Design review of a nanobody against a Protein Smg homolog

The nanobody covers a largely helical surface on the Protein Smg homolog from Betaproteobacteria. One stretch of helix runs from acidic residues into hydrophobic ones, bordered by a loop and neighbouring helices.

Target sequence: MYDVLVYLFQHYSTPQLFPETDDLHDTLTEAGFDEDDVEQALDWLVGLASATQNIQLIAHASEGSTRIYAEVERRQLGDEAIAFIQHLENNDALYAPHRELIIERALAVAESPIPLSKLRIITLMVLWSQEVEFDALVFDELMSDDDSPRLPN

Starting nanobody (VHH): QVQLQESGGGLVQAGGSLRLSCTASGRTFSSYRMGWFRQAPGKDREFVAAISPSGRYTDNAGSVKGRFTISRDNAKNTVYLQMNSLKPEDTAVYYCAALRLGPGFPGYLYVYWGQGTQVTVSS

All structures and outcomes here come from computation, and none has been measured. Residues are numbered sequentially along each chain, without an antibody scheme. At each step a script mutates the running best, initially the starting nanobody.

Step 1. L101V, G104A and F105W alter CDR3 together. Binder L101 hydrogen-bonds through its backbone to target T21 and rests on V46, while binder G104 pairs backbones with target F18. Binder F105 pairs backbones with target P15 and sits among F18, L45, L48, A49, W128 and S129. The binder with these mutations is predicted to underperform the running best by a wide margin. No reliable pose emerges. The loop may no longer fit, but the blame cannot be assigned to one mutation.

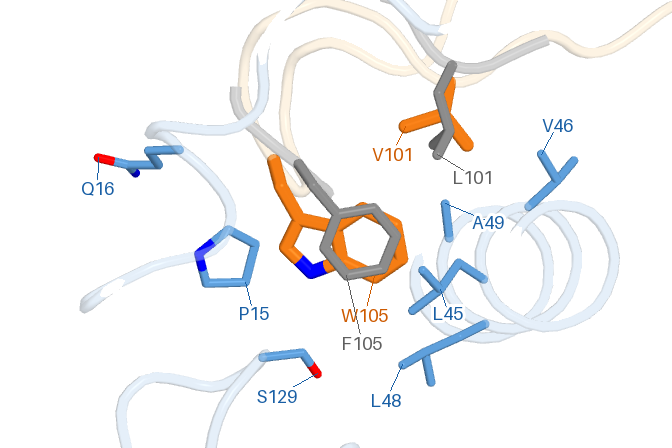
F105W and L101V near target P15, L45, V46 and A49, with old side chains gray, new ones orange and target residues blue. Dashes in these pictures mark polar contacts in a single prediction; only those that persist from model to model count as bonds in the text.

Step 2. L101N changes only the leucine that meets target T21 and V46. With L101N, the binder is expected to rank far below the running best. Its placement becomes uncertain, plausibly because a polar amide is a poor partner for the hydrophobic valine.

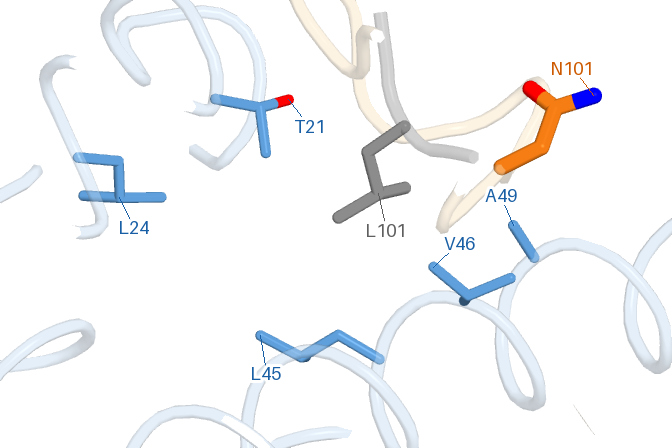
L101N beside target T21, L45 and V46.

Step 3. Y57F removes the hydroxyl from a CDR2 tyrosine that hydrogen-bonds to the backbone of target D36 and lies against E39 and Q40. All told, the Y57F variant is predicted to bind more strongly, and it becomes the running best. The ring now packs against target D36, E39 and Q40. Binder S52 gains a hydrogen bond to target E39, and binder framework residue K65 gains one to the backbone of target L107. The hydroxyl appears dispensable, and removing it may let the binder settle better.

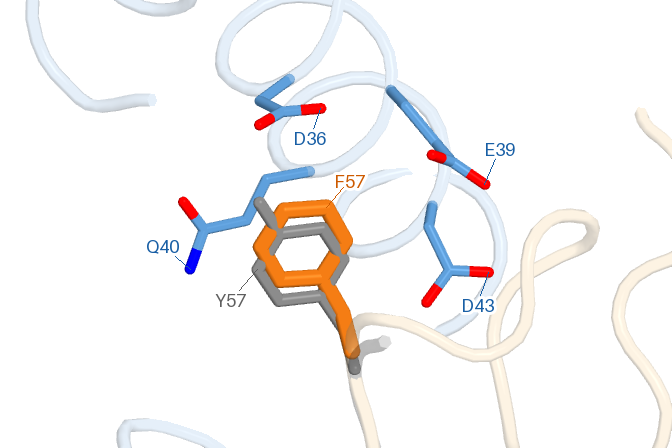
Y57F beside target D36, E39, Q40 and D43.

Step 4. R56K in CDR2 accompanies P103S and F105Y in CDR3. Binder R56 forms salt bridges with target D36 and E39, binder P103 grazes target F18, P19 and E20, and binder F105 occupies the hydrophobic pocket around target L45. This variant's computed binding is stronger than that of the running best, so all three mutations carry forward. The lysine keeps the bridge to target D36, and the serine rests on target P19. The tyrosine retains most of the pocket packing and hydrogen-bonds to the backbone of target L45 and A49. A hydroxyl with partners inside the pocket could explain the gain, though no mutation is isolated.

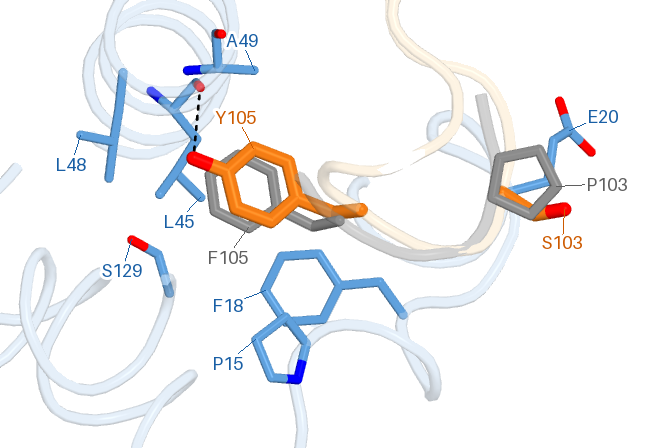
F105Y and P103S among target P15, F18, E20, L45 and A49.

Step 5. V111T replaces a CDR3 valine that only brushes target Q53. As I read the prediction, V111T is a loss for binding, and it is dropped. Threonine makes the same marginal contact, so the contacts do not explain the result.

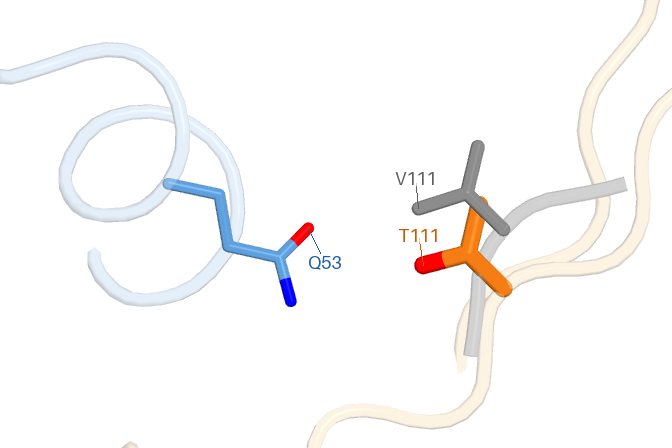
V111T near target Q53.

Step 6. D59W replaces a CDR2 aspartate that forms a salt bridge with target R105, touches A108 and lies near the like-charged D43. Against the running best, D59W loses heavily on predicted binding. No dependable complex results. Losing the salt bridge and adding a bulky ring probably outweigh any relief from charge repulsion.

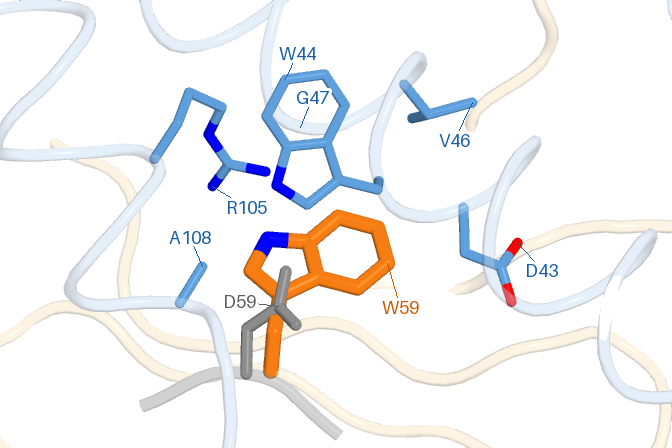
D59W among target D43, W44, R105 and A108.

Step 7. L101G removes the CDR3 side chain that, in the running best, lies against target L45 and V46. The binder with L101G is predicted to fall far short of the running best. It has no well-defined placement. Together with L101N, this suggests that leucine's hydrophobic bulk matters, although glycine may also loosen the loop.

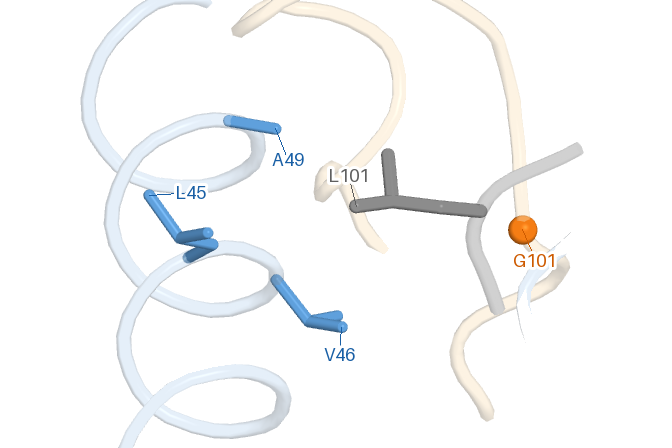
L101G laid onto the earlier design's pose, near target L45, V46 and A49.

Step 8. S52D changes a CDR2 serine that hydrogen-bonds to target E39 and touches D43. With S52D, the binder ranks far below the running best in computed binding. The pose is unresolved, and a likely cause is the new negative charge beside the target's carboxylates.

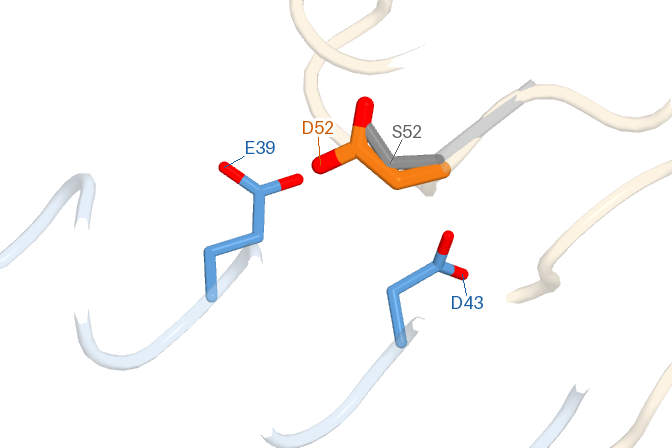
S52D laid onto the earlier design's pose, beside target E39 and D43.

Step 9. T58P in CDR2 is paired with Y108S in CDR3. Binder T58 skims target A108, and binder Y108 has no consistent target partner. Overall, the variant is predicted to bind more strongly and takes over as the running best. The proline still only skims the target, and the serine makes no lasting contact. The contacts leave the gain unexplained, although either mutation might favor a useful loop shape.

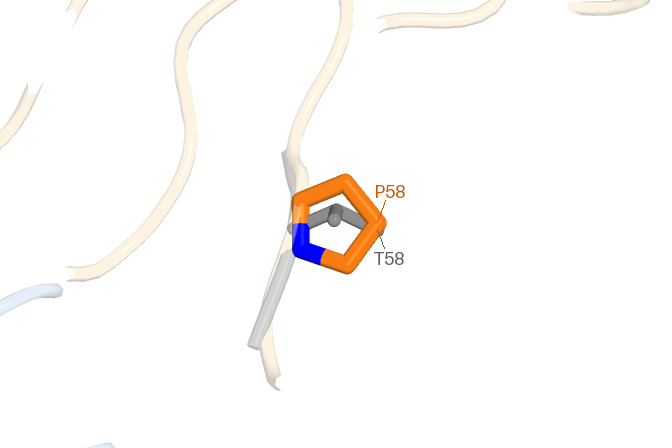
T58P, with no target residue close enough to be drawn.

Step 10. L109W enlarges a CDR3 leucine lying against target A49, S50 and Q53. The modelled binding of this variant is weaker than that of the running best, so leucine stays. Tryptophan reaches the same residues, but binder P106 leaves target A49 and binder K65 loses its bond to the backbone of target L107. The larger ring may push the binder out of its seat.

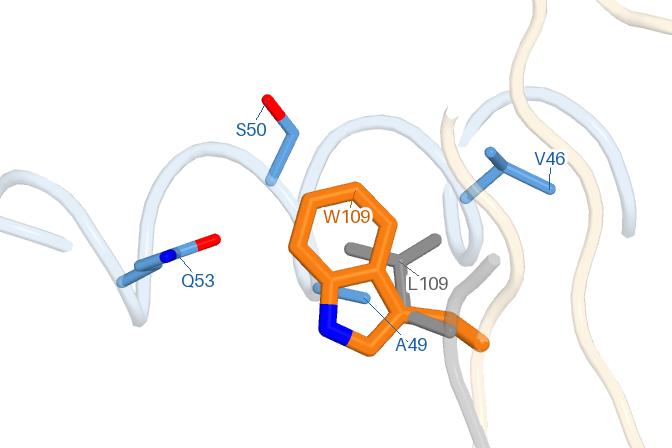
L109W against target V46, A49, S50 and Q53.

Step 11. S52P and L109T arrive together. Binder S52 hydrogen-bonds to target E39 and packs against E39 and D43, while binder L109 covers target A49, S50 and Q53. I read the pair as a large predicted loss for binding. The complex cannot be placed with confidence. Proline removes a hydrogen-bond donor and threonine offers less hydrophobic surface, so either could contribute.

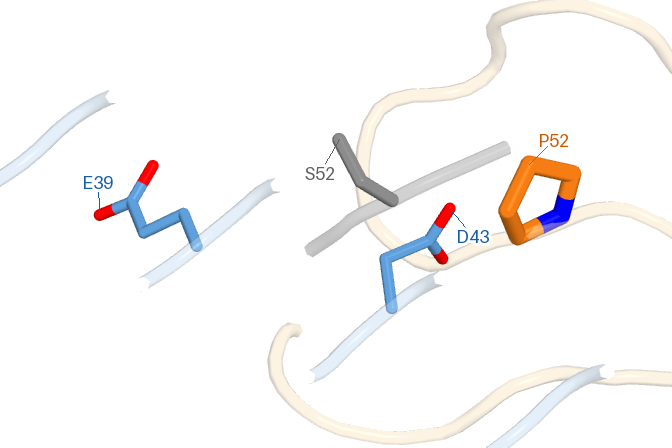
S52P beside target E39 and D43.

Step 12. S54Y replaces a CDR2 serine that hydrogen-bonds to target E39 through both backbone and side chain. Against the running best, S54Y is expected to lose badly on binding. Tyrosine leans on target E39 without those bonds, while binder P53 loses contact with target E39 and binder Y105 with target W128. Ring packing seems a poor substitute for a small donor close to the carboxylate.

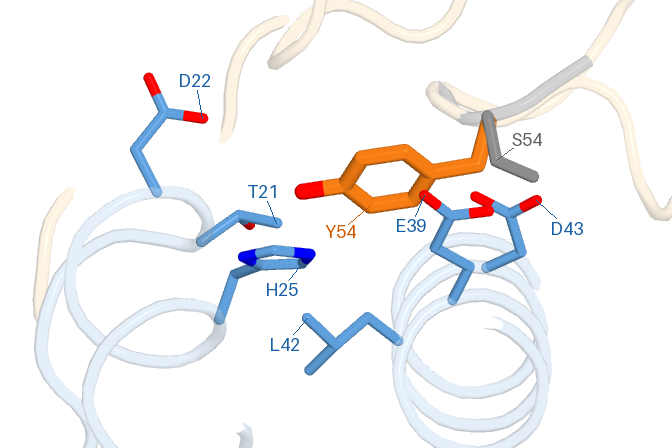
S54Y near target T21, D22, H25 and E39, with the old binder laid onto the new pose.

Step 13. S103A removes the hydroxyl from a CDR3 serine resting on target P19 and E20. The binder with S103A roughly matches the running best in predicted binding and is not adopted. Alanine keeps only the contact with target P19, and binder Y105 parts from target W128. Neither the hydroxyl nor the lost contacts appear essential.

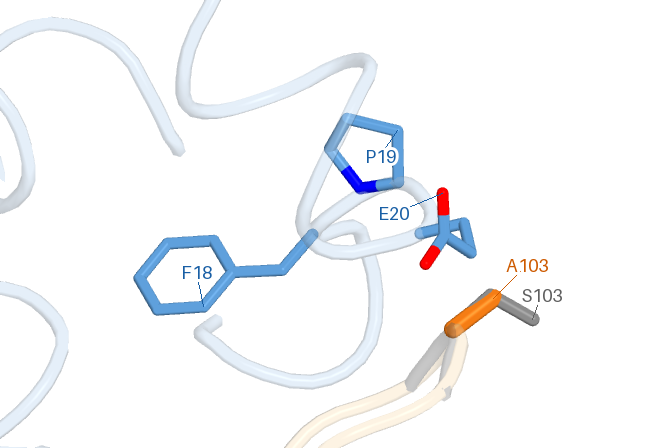
S103A beside target F18, P19 and E20.

Step 14. R33Y in CDR1 accompanies S54R in CDR2. Binder R33 forms a salt bridge with target D43, hydrogen-bonds to its backbone and packs against it and V46. Binder S54 hydrogen-bonds to target E39. With both mutations, the binder is expected to rank far below the running best. No trustworthy pose is found. Tyrosine cannot keep the salt bridge, and arginine may be too large for the serine's site despite its suitable charge, but the effects are not separated.

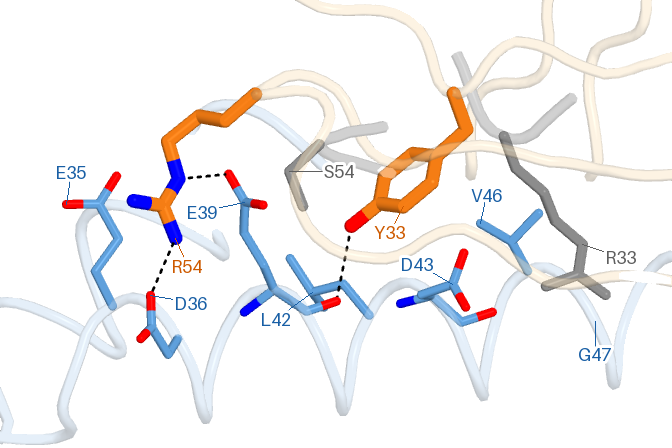
R33Y and S54R near target D36, E39, D43 and V46.

Step 15. S52P alone replaces the serine that hydrogen-bonds to target E39 and contacts D43. All told, the S52P variant is predicted to bind far more weakly. Proline touches both residues but loses the hydrogen bond. Binder P53 and F57 also part from target E39, and binder Y105 from target W128. Proline may distort CDR2 as well as remove a donor, and it could account for step 11 without L109T.

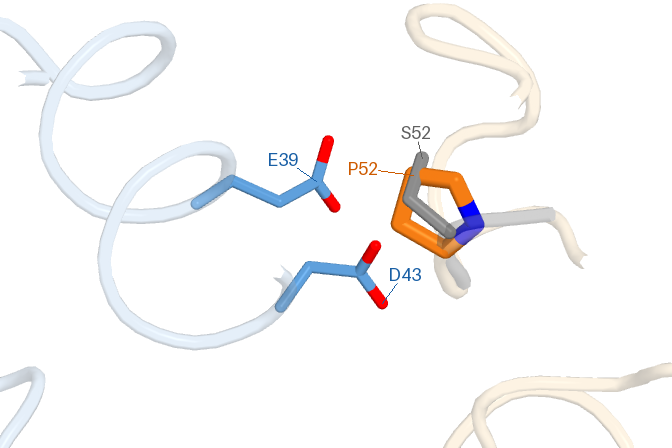
S52P against target E39 and D43.

Step 16. P53Q replaces the CDR2 proline that rests on target E39. This variant's computed binding is about level with that of the running best, which stays unchanged. The new glutamine hydrogen-bonds to target E39 through its backbone, possibly offsetting the lost packing with an amide hydrogen that proline lacks.

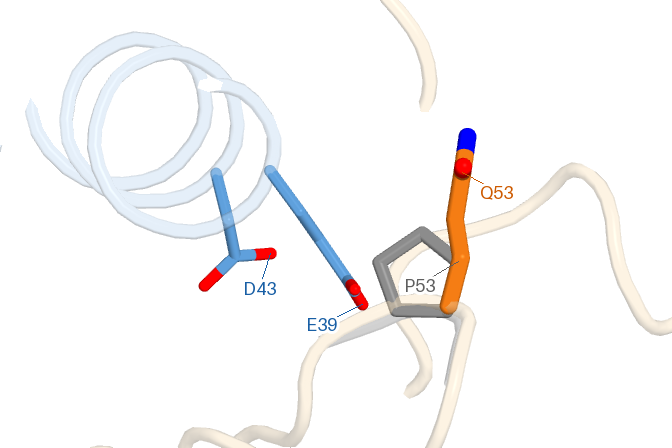
P53Q near target E39 and D43.

The best design overall comes from step 9 and carries R56K, Y57F, T58P, P103S, F105Y and Y108S. Its predicted binding is far better than that of the start, and its interface is modelled with confidence.

Final sequence: QVQLQESGGGLVQAGGSLRLSCTASGRTFSSYRMGWFRQAPGKDREFVAAISPSGKFPDNAGSVKGRFTISRDNAKNTVYLQMNSLKPEDTAVYYCAALRLGSGYPGSLYVYWGQGTQVTVSS

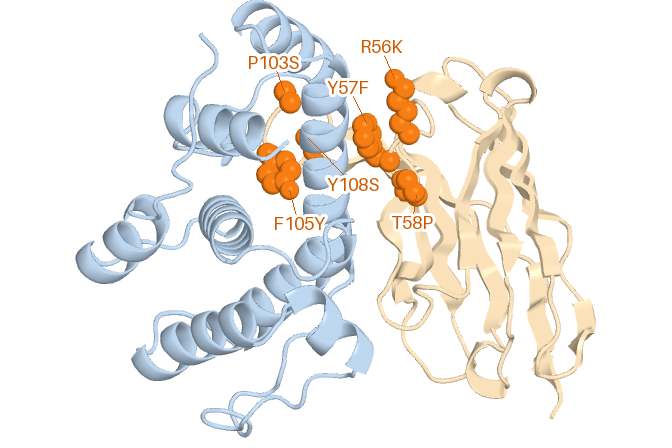
The whole final complex, with the target pale blue, the binder pale orange and side chains that differ from the start as orange spheres.

Along the target's acidic stretch, the predictions favor small hydrogen-bond donors at binder positions 52 and 54, facing target E39, and phenylalanine at binder position 57. The best design also pairs binder R33 with target D43, binder K56 with target D36, and binder D59 with target R105. On the binder, avoid aspartate or proline at 52, bulky residues at 54 and tryptophan at 59.

On the hydrophobic stretch, the predictions favor binder L101 against target V46 and binder L109 over target A49, S50 and Q53. Binder Y105 fills the pocket, with neighbouring G104 bonded to the target backbone. Support for binder Y105, as for K56, P58 and S108, comes only from combined mutations. Binder positions 53 and 103 tolerate glutamine and alanine respectively, whereas the predictions argue against asparagine or glycine at 101, tryptophan at 109 and threonine at 111.